User: The target is a DUF695 domain-containing protein from Alphaproteobacteria.

Target sequence: MFIRFVCDRPVDGLDARAGFFVAAYELRDDPELDQYSAQYLEDLLAWFRENLQLPDRFSGSKHDREKEFTRGLSWFRPEADEAIDKAWELAAFLEMHGYQIELLKTDRPGNILYADDDQLVADPYAETPR

Starting binder sequence: MKISEEPIEEALKEAVEYYKDYASKGWGYMAIDEFVEKTLGDDASVEEKREMKKYLKKRYEELVQ

Backbone model:
Amino acid sequence: MFIRFVCDRPVDGLDARAGFFVAAYELRDDPELDQYSAQYLEDLLAWFRENLQLPDRFSGSKHDREKEFTRGLSWFRPEADEAIDKAWELAAFLEMHGYQIELLKTDRPGNILYADDDQLVADPYAETPR
Amino acid sequence: MKISEEPIEEALKEAVEYYKDYASKGWGYMAIDEFVEKTLGDDASVEEKREMKKYLKKRYEELVQ
Repeated sequence: MFIRFVCDRPVDGLDARAGFFVAAYELRDDPELDQYSAQYLEDLLAWFRENLQLPDRFSGSKHDREKEFTRGLSWFRPEADEAIDKAWELAAFLEMHGYQIELLKTDRPGNILYADDDQLVADPYAETPR
Repeated sequence: MKISEEPIEEALKEAVEYYKDYASKGWGYMAIDEFVEKTLGDDASVEEKREMKKYLKKRYEELVQ
């Protein structure tokens, strides 16, 4: 099953909750975050920056450039063991800092817009969890 | 610290172009972080890079509205 972590933030213009990176970057910029927690969060985000490809131009991808890339929901592949472990670490950290993080699972993420070894971007079906 | 703003502004515009909807904003933020680390890496302190990332995130959010 594919895995998506969401926070309790509605997405304006989409019938979906925002992915947990939105919460992570909100927390990173919180002036009340203590220095140890700030450094821990920076290290987690750096891991994703270094180990998870950006779906498009910055990853050097030569995929067909459809504008729908910017509209899809992202999912971790079930085989992305290290990315999933890091995602759980980030989710737990966000919950310790007051964010509500929910795990969504599906075998039907939607129409695939982008894929690599660790992740999909998909335009969700009506039944896809959001 | 204003070392060079032109490449940073172009990276920001590209992030807006590719990650403008709210569901993709996490990747927009990550693309900004990647650009700052690659461009300012050895030439800026950790604190200077943090301030630039915060500034660009705020600027990015203004542009996608």

All structures and outcomes here are computed predictions, untested by experiment.

In the starting design, our first template, binder W27 packs on target L54 and P55, and binder K54 on target D29. Is W27L/K54R predicted to strengthen binding?

Reply: No, predicted binding gets weaker. R54 adds a salt bridge to target D29, but L27 loses target P55, and binder D33 loses its hydrogen bond to target Y25. Leucine may be too small to replace the broad tryptophan ring.

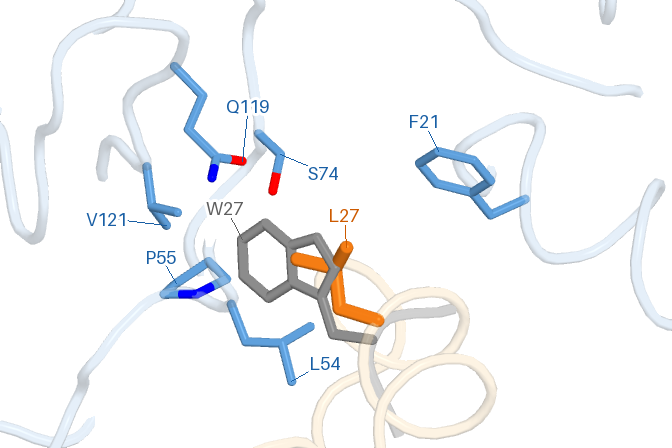
W27L near target L54 and P55, with the old side chain gray, the new one orange and target residues blue. Each close-up shows one of several predicted models, with close polar atoms joined by dashes; some don't hold up in repeat predictions, and the text doesn't count them.

User: Binder D33 packs on and hydrogen-bonds to target Y25 and forms a salt bridge with R28. Binder E34 lies against target R49. After D33F/E34R, does predicted binding go down?

Reply: Yes, sharply, and no reliable pose emerges. Both mutations remove an acid facing a target arginine, and R34 probably adds repulsion.

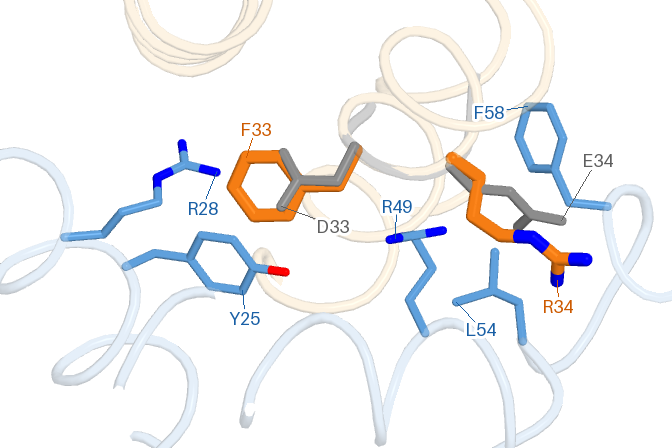
D33F/E34R laid onto the template's pose, near target Y25, R28 and R49.

User: Binder K20 grazes target T70, and binder A23 grazes target V11, L14, G72 and L73. Suppose K20R/A23G/W27M were introduced, also replacing the ring on target L54 and P55. What would happen?

Reply: Binding would probably weaken greatly, as the binder has no dependable placement. Losing the ring is a plausible cause, but the three mutations cannot be separated.

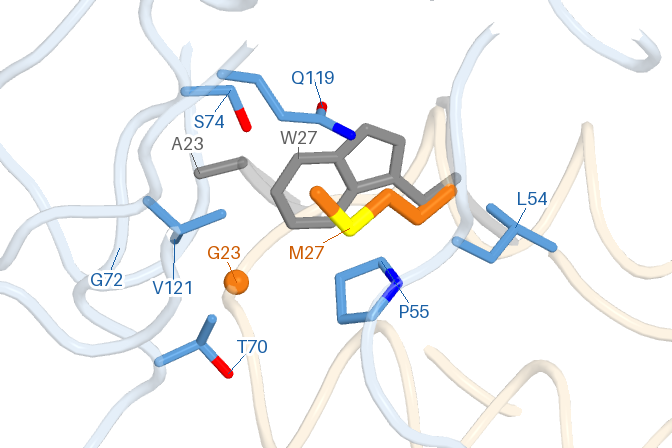
W27M and A23G near target L54, P55 and G72.

User: Binder A11 has no steady contact, and S24 only brushes target T70. Does A11E/S24N/W27M, again changing the tryptophan, hurt predicted binding?

Reply: Yes, it hurts badly, leaving the pose uncertain. W27M is shared with the previous variant, which suggests that flexible methionine substitutes poorly for a flat ring.

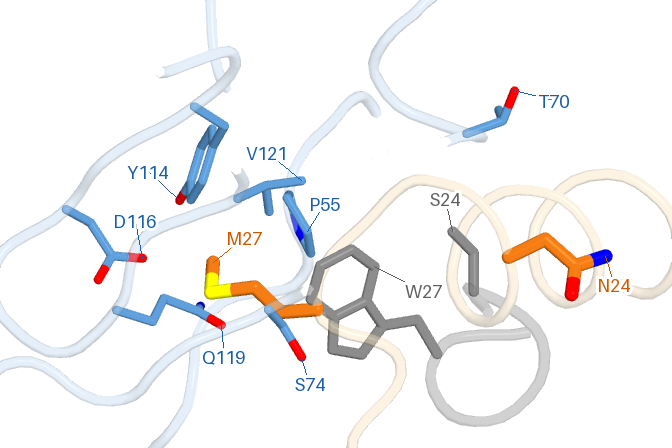
W27M and S24N laid onto the template's pose, near target P55, T70 and S74.

User: Binder D21 packs on target T70, and D33 meets target Y25 and R28. Imagine a version differing from the template only by D21L/D33Y. How would its affinity compare?

Reply: Predicted affinity is far lower, with no trustworthy pose. Tyrosine cannot replace the salt bridge to target R28, and leucine may suit the polar surroundings of target T70 poorly.

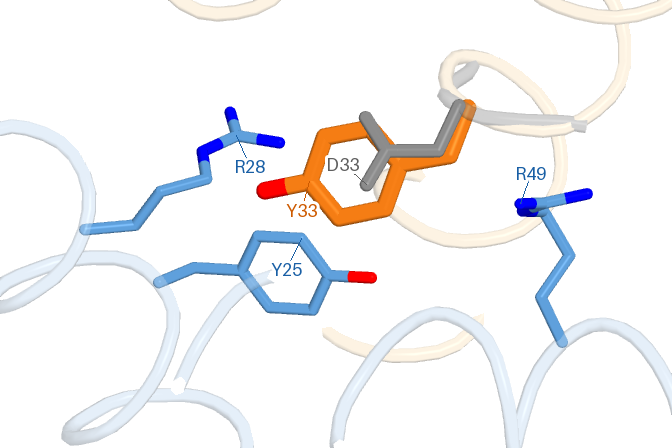
D33Y laid onto the template's pose, near target Y25, R28 and R49.

User: Binder Y19 lightly touches target L54, P55 and T70, and binder K20 grazes that same threonine. Would Y19W/K20I be expected to raise or lower binding?

Reply: Lower it, most likely by a lot. No pose is convincing, and such faint original contacts do not explain why.

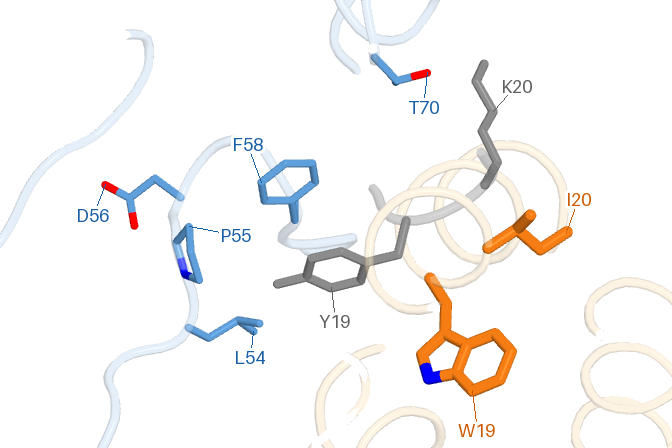
Y19W/K20I near target L54, P55 and T70.

User: Binder A31 just reaches target L54, where binder W27 also packs. Does W27F/A31L strengthen binding in the predictions?

Reply: No, predicted binding gets much weaker, and the binder finds no clear position. A ring at 27 is not enough in this pairing: phenylalanine may cover too little, or L31 may crowd the site.

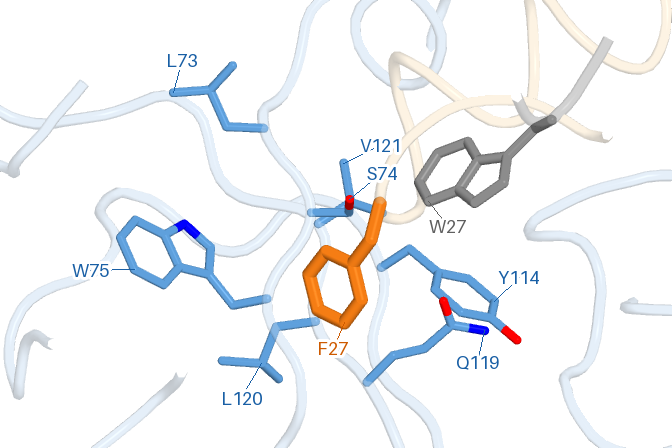
W27F laid onto the template's pose, near target S74, Q119 and V121.

User: Binder M30 packs among target F21, F48, R49 and L54, while binder A15 and Y22 make no steady contact. With A15L/Y22F/M30I, does modelled binding drop?

Reply: Yes, it drops. I30 gains target Y25 but loses F48. L15 stays off the target, F22 grazes target F69, and binder A23 now packs on target R71. Shorter, branched isoleucine may not reach as deeply into the hydrophobic patch as methionine.

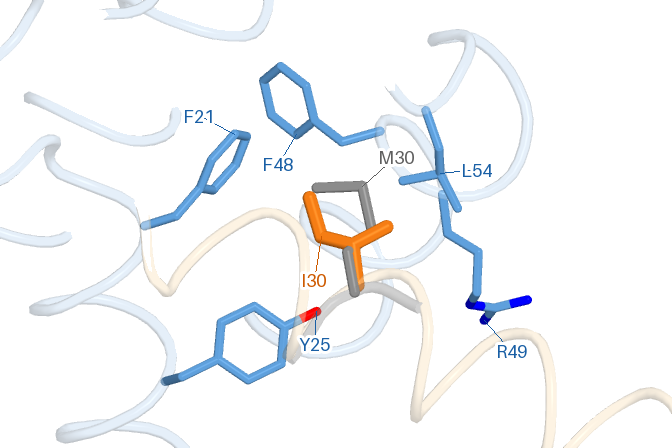
M30I among target F21, Y25, F48, R49 and L54.

User: Binder E14 rests on target R57, and D33 pairs with target R28. What would happen to binding with E14W/D33S?

Reply: It would probably weaken severely, and no firm pose is found. Two arginines each lose a nearby acid. Serine is small, so bulk at 33 is unlikely to explain every loss involving that position.

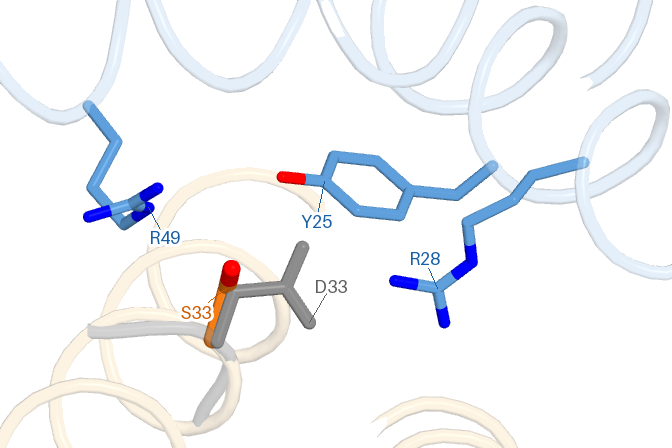
D33S laid onto the template's pose, near target Y25, R28 and R49.

User: Is E14D/Y19W predicted to hurt binding? It shortens the acid on target R57 and enlarges the ring grazing target L54, P55 and T70.

Reply: Yes, it hurts considerably. The pose shifts, and neither new residue holds a steady contact. Binder K25 picks up target L73, while binder R50 loses its hydrogen bond to target Q39. Aspartate may be too short, and Y19W has now appeared in two poor variants.

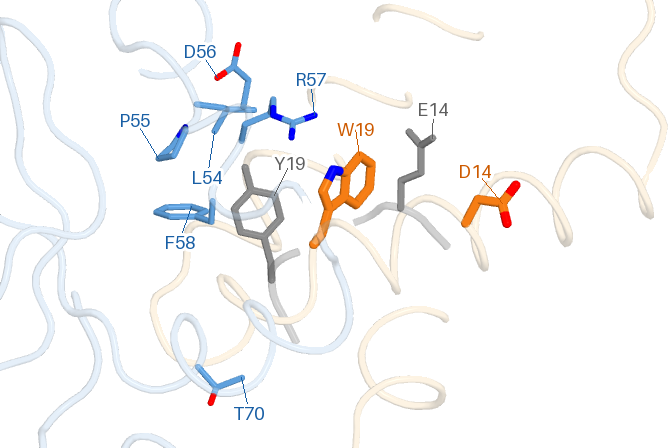
E14D/Y19W near target P55, R57 and T70.

User: Take the template with only E14D/D33P, changing the acids at target R57 and at target Y25 and R28. How would affinity compare?

Reply: Computed affinity is much lower, without a credible pose. Proline removes the charge at 33 and probably distorts the binder's second helix, so the part played by D14 is unclear.

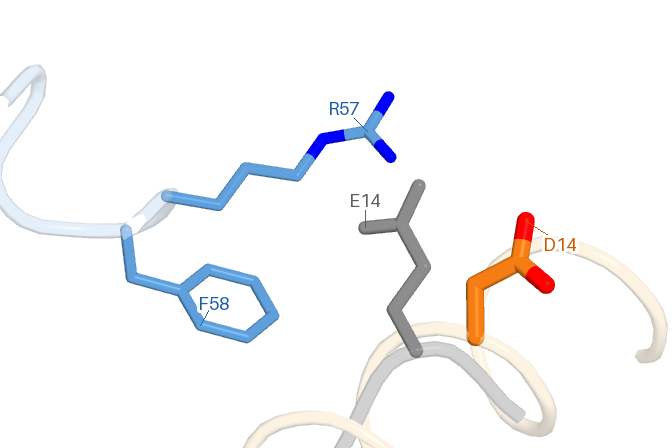
E14D laid onto the template's pose, near target R57 and F58.

User: Binder E17 has no steady contact, and A23 sits in a loop skimming target V11, L14, G72 and L73. Should E17Q/A23G raise or lower predicted binding?

Reply: Raise it, most likely, and this variant becomes the template. Q17 packs on target R57 and hydrogen-bonds to S59, while G23 makes a backbone-to-backbone hydrogen bond with target D12. Binder K20 and D21 gain backbone hydrogen bonds to target R71 and G72 respectively, and binder Y22 packs on target G72. Binder D33 loses target Y25.

Glycine may let the loop settle closer to the target. It also appeared in the poor K20R/A23G/W27M variant, so any benefit depends on its company.

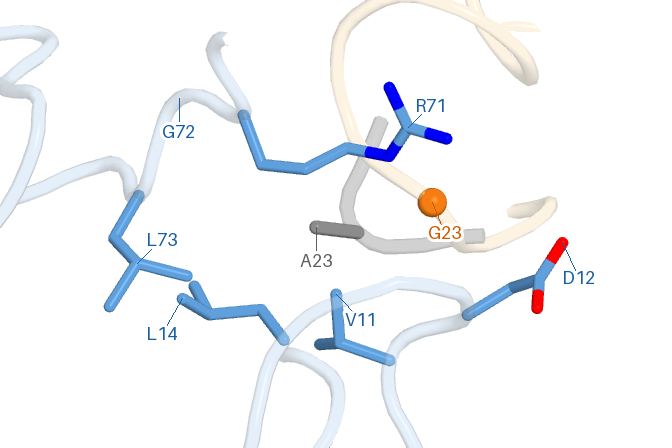
A23G near target V11, D12, R71 and G72.

User: In this template, binder Q17 contacts target R57 and S59. Binder Y18 packs on target P55 and R57 and hydrogen-bonds to the P55 backbone. Binder W27 packs on target F21, L52, L54 and P55 and hydrogen-bonds to S74. Is Q17E/Y18L/W27M predicted to strengthen binding?

Reply: No, predicted binding gets far weaker, with no reliable pose. Removing both rings probably costs their packing and their hydrogen bonds, which leucine and methionine cannot donate.

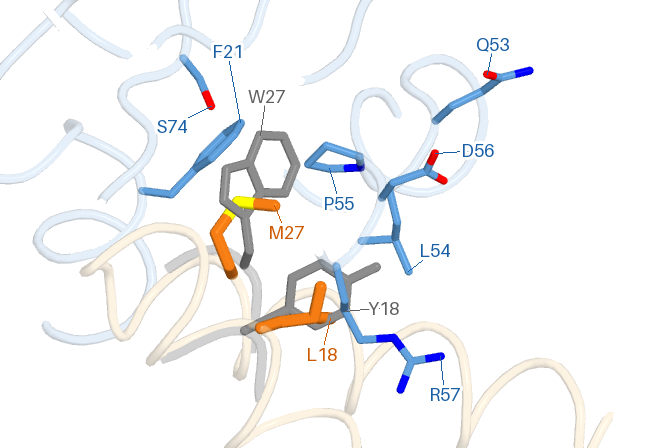
W27M and Y18L laid onto the template's pose, near target F21, L54, P55 and R57.

User: Binder A11 is still off the target, K20 has its backbone hydrogen bond to target R71, and W27 sits as before. After A11E/K20R/W27M, does predicted binding fall?

Reply: Yes, steeply, and the placement becomes uncertain. Arginine could in principle keep a backbone bond, so suspicion again falls on W27M.

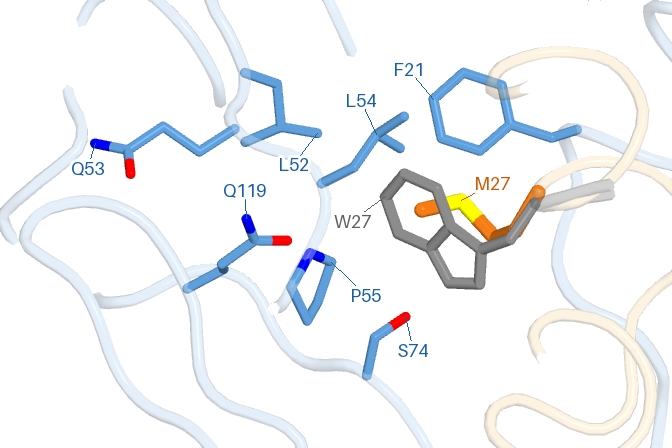
W27M near target F21, L52, L54, P55 and S74.

User: Binder S24 now brushes target A18 and V22. Suppose K20R/S24N/W27M changed it along with those same lysine and tryptophan residues. What would happen?

Reply: Binding would probably weaken greatly, again without a settled pose. Every variant carrying W27M has fared this way on both templates, although it is never tested alone.

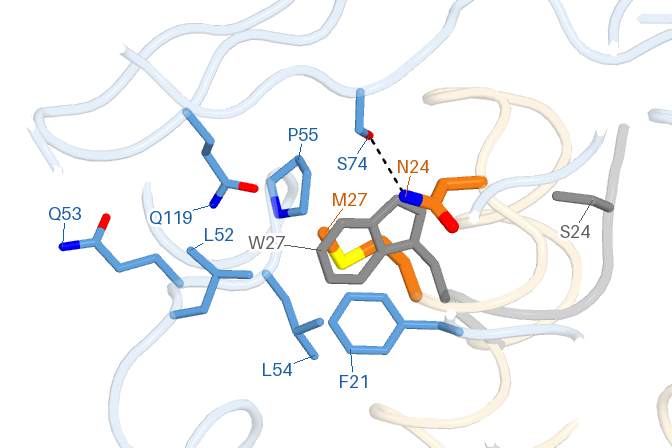
W27M and S24N near target F21, L54, P55 and S74.

User: Binder S4 has no steady contact, and Q17 touches target R57 and S59. Binder D21 packs on target R57, F58 and S59, hydrogen-bonding to the S59 side chain and the backbones of F58, S59 and G72. Does S4P/Q17E/D21S hurt predicted binding?

Reply: No, it helps, and this variant becomes the template. P4 stays off the target, and E17 keeps target R57 but loses S59. S21 retains the three backbone bonds and the packing on target R57 and F58, giving up the other S59 contacts.

These contacts do not explain the gain. Serine may fit the loop more easily, or glutamate may complement the arginine's charge. With position 17 restored, G23 is the only surviving mutation from the earlier improvement.

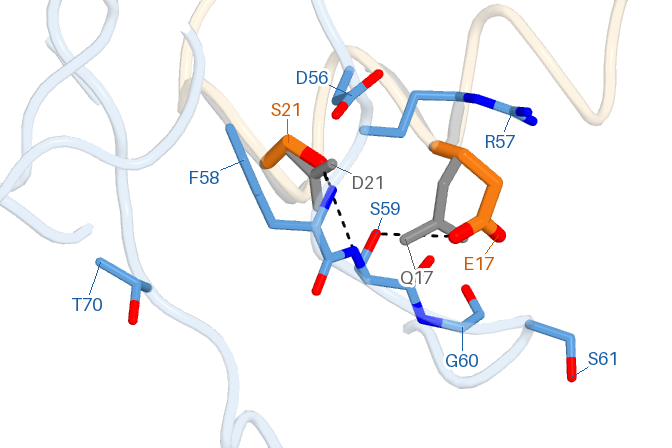
D21S and Q17E near target R57, F58 and S59.

User: Binder D33 forms a salt bridge with target R28. Binder K57 packs on target Y25 and D29, forming a salt bridge with the latter. How would a version differing only by D33E/K57E compare in affinity?

Reply: Predicted affinity is far lower, with no dependable pose. E57 would face a like charge at target D29, a likely cause. E33 keeps its charge, though its extra length could also matter.

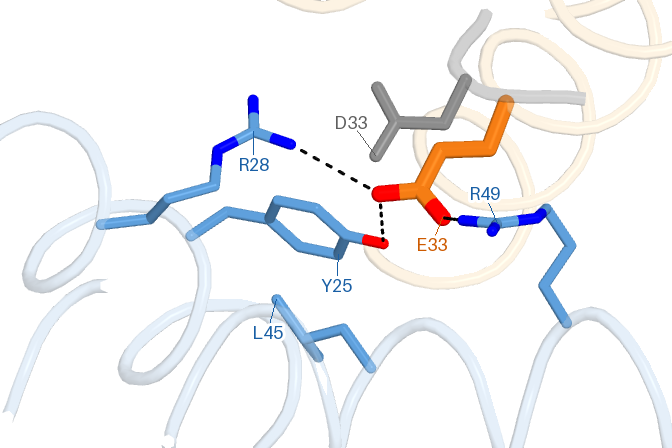
D33E laid onto the template's pose, near target Y25, R28 and R49.

User: Binder Y18 packs on target P55 and R57 and bonds to the P55 backbone, while binder Y19 grazes target D12 and R71. Would Y18A/Y19F be expected to raise or lower binding?

Reply: Lower it substantially, most likely. A18 only brushes target D56, and binder E14 and E17 both lose target R57. F19 packs on target R71, binder Y22 and W27 reach target Y114 and Q119 respectively, and binder E37 comes close to the like-charged target E42. The Y18 ring may be what holds the first helix against the target's loop.

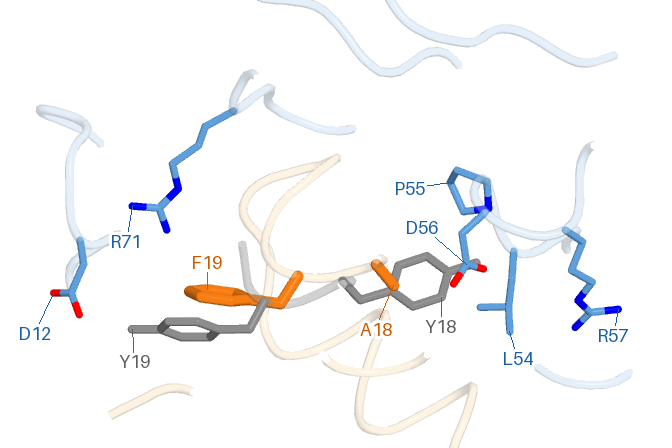
Y18A/Y19F near target P55, D56, R57 and R71.

User: Which design is best overall, and what does this target want from a binder?

Reply: The best carries S4P/D21S/A23G. It is predicted to bind far better than the start, with a confidently modelled interface.

Final sequence: MKIPEEPIEEALKEAVEYYKSYGSKGWGYMAIDEFVEKTLGDDASVEEKREMKKYLKKRYEELVQ

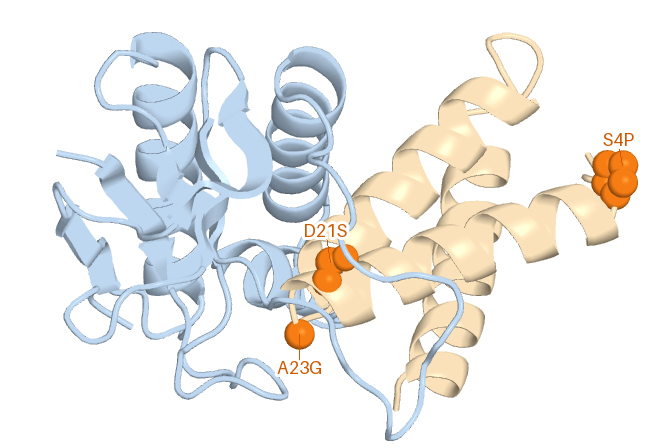
The final complex, with the target pale blue, the binder pale orange and side chains that differ from the start as orange spheres.

The predictions favor a hydrophobic center: binder W27 on target F21, L52, L54 and P55, hydrogen-bonded to S74, and binder M30 reaching target F48. Binder tyrosines 18 and 22 flank target P55 and bond to the target's backbone, while binder Y29 packs on target Y25. Small residues at binder positions 21 and 23, serine and glycine, appear to suit close backbone contact with target G72 and D12.

Around this center, they favor complementary charges: binder E14 and E17 at target R57, D33 at target R28, E34 and E37 at target R49, R50 at target E42, and K57 at target D29.

They disfavor shrinking binder W27, Y18 or M30, putting tryptophan at 19, and removing or reversing the paired charges. Every variant combines mutations, so these preferences are inferences, best supported for keeping W27 and D33.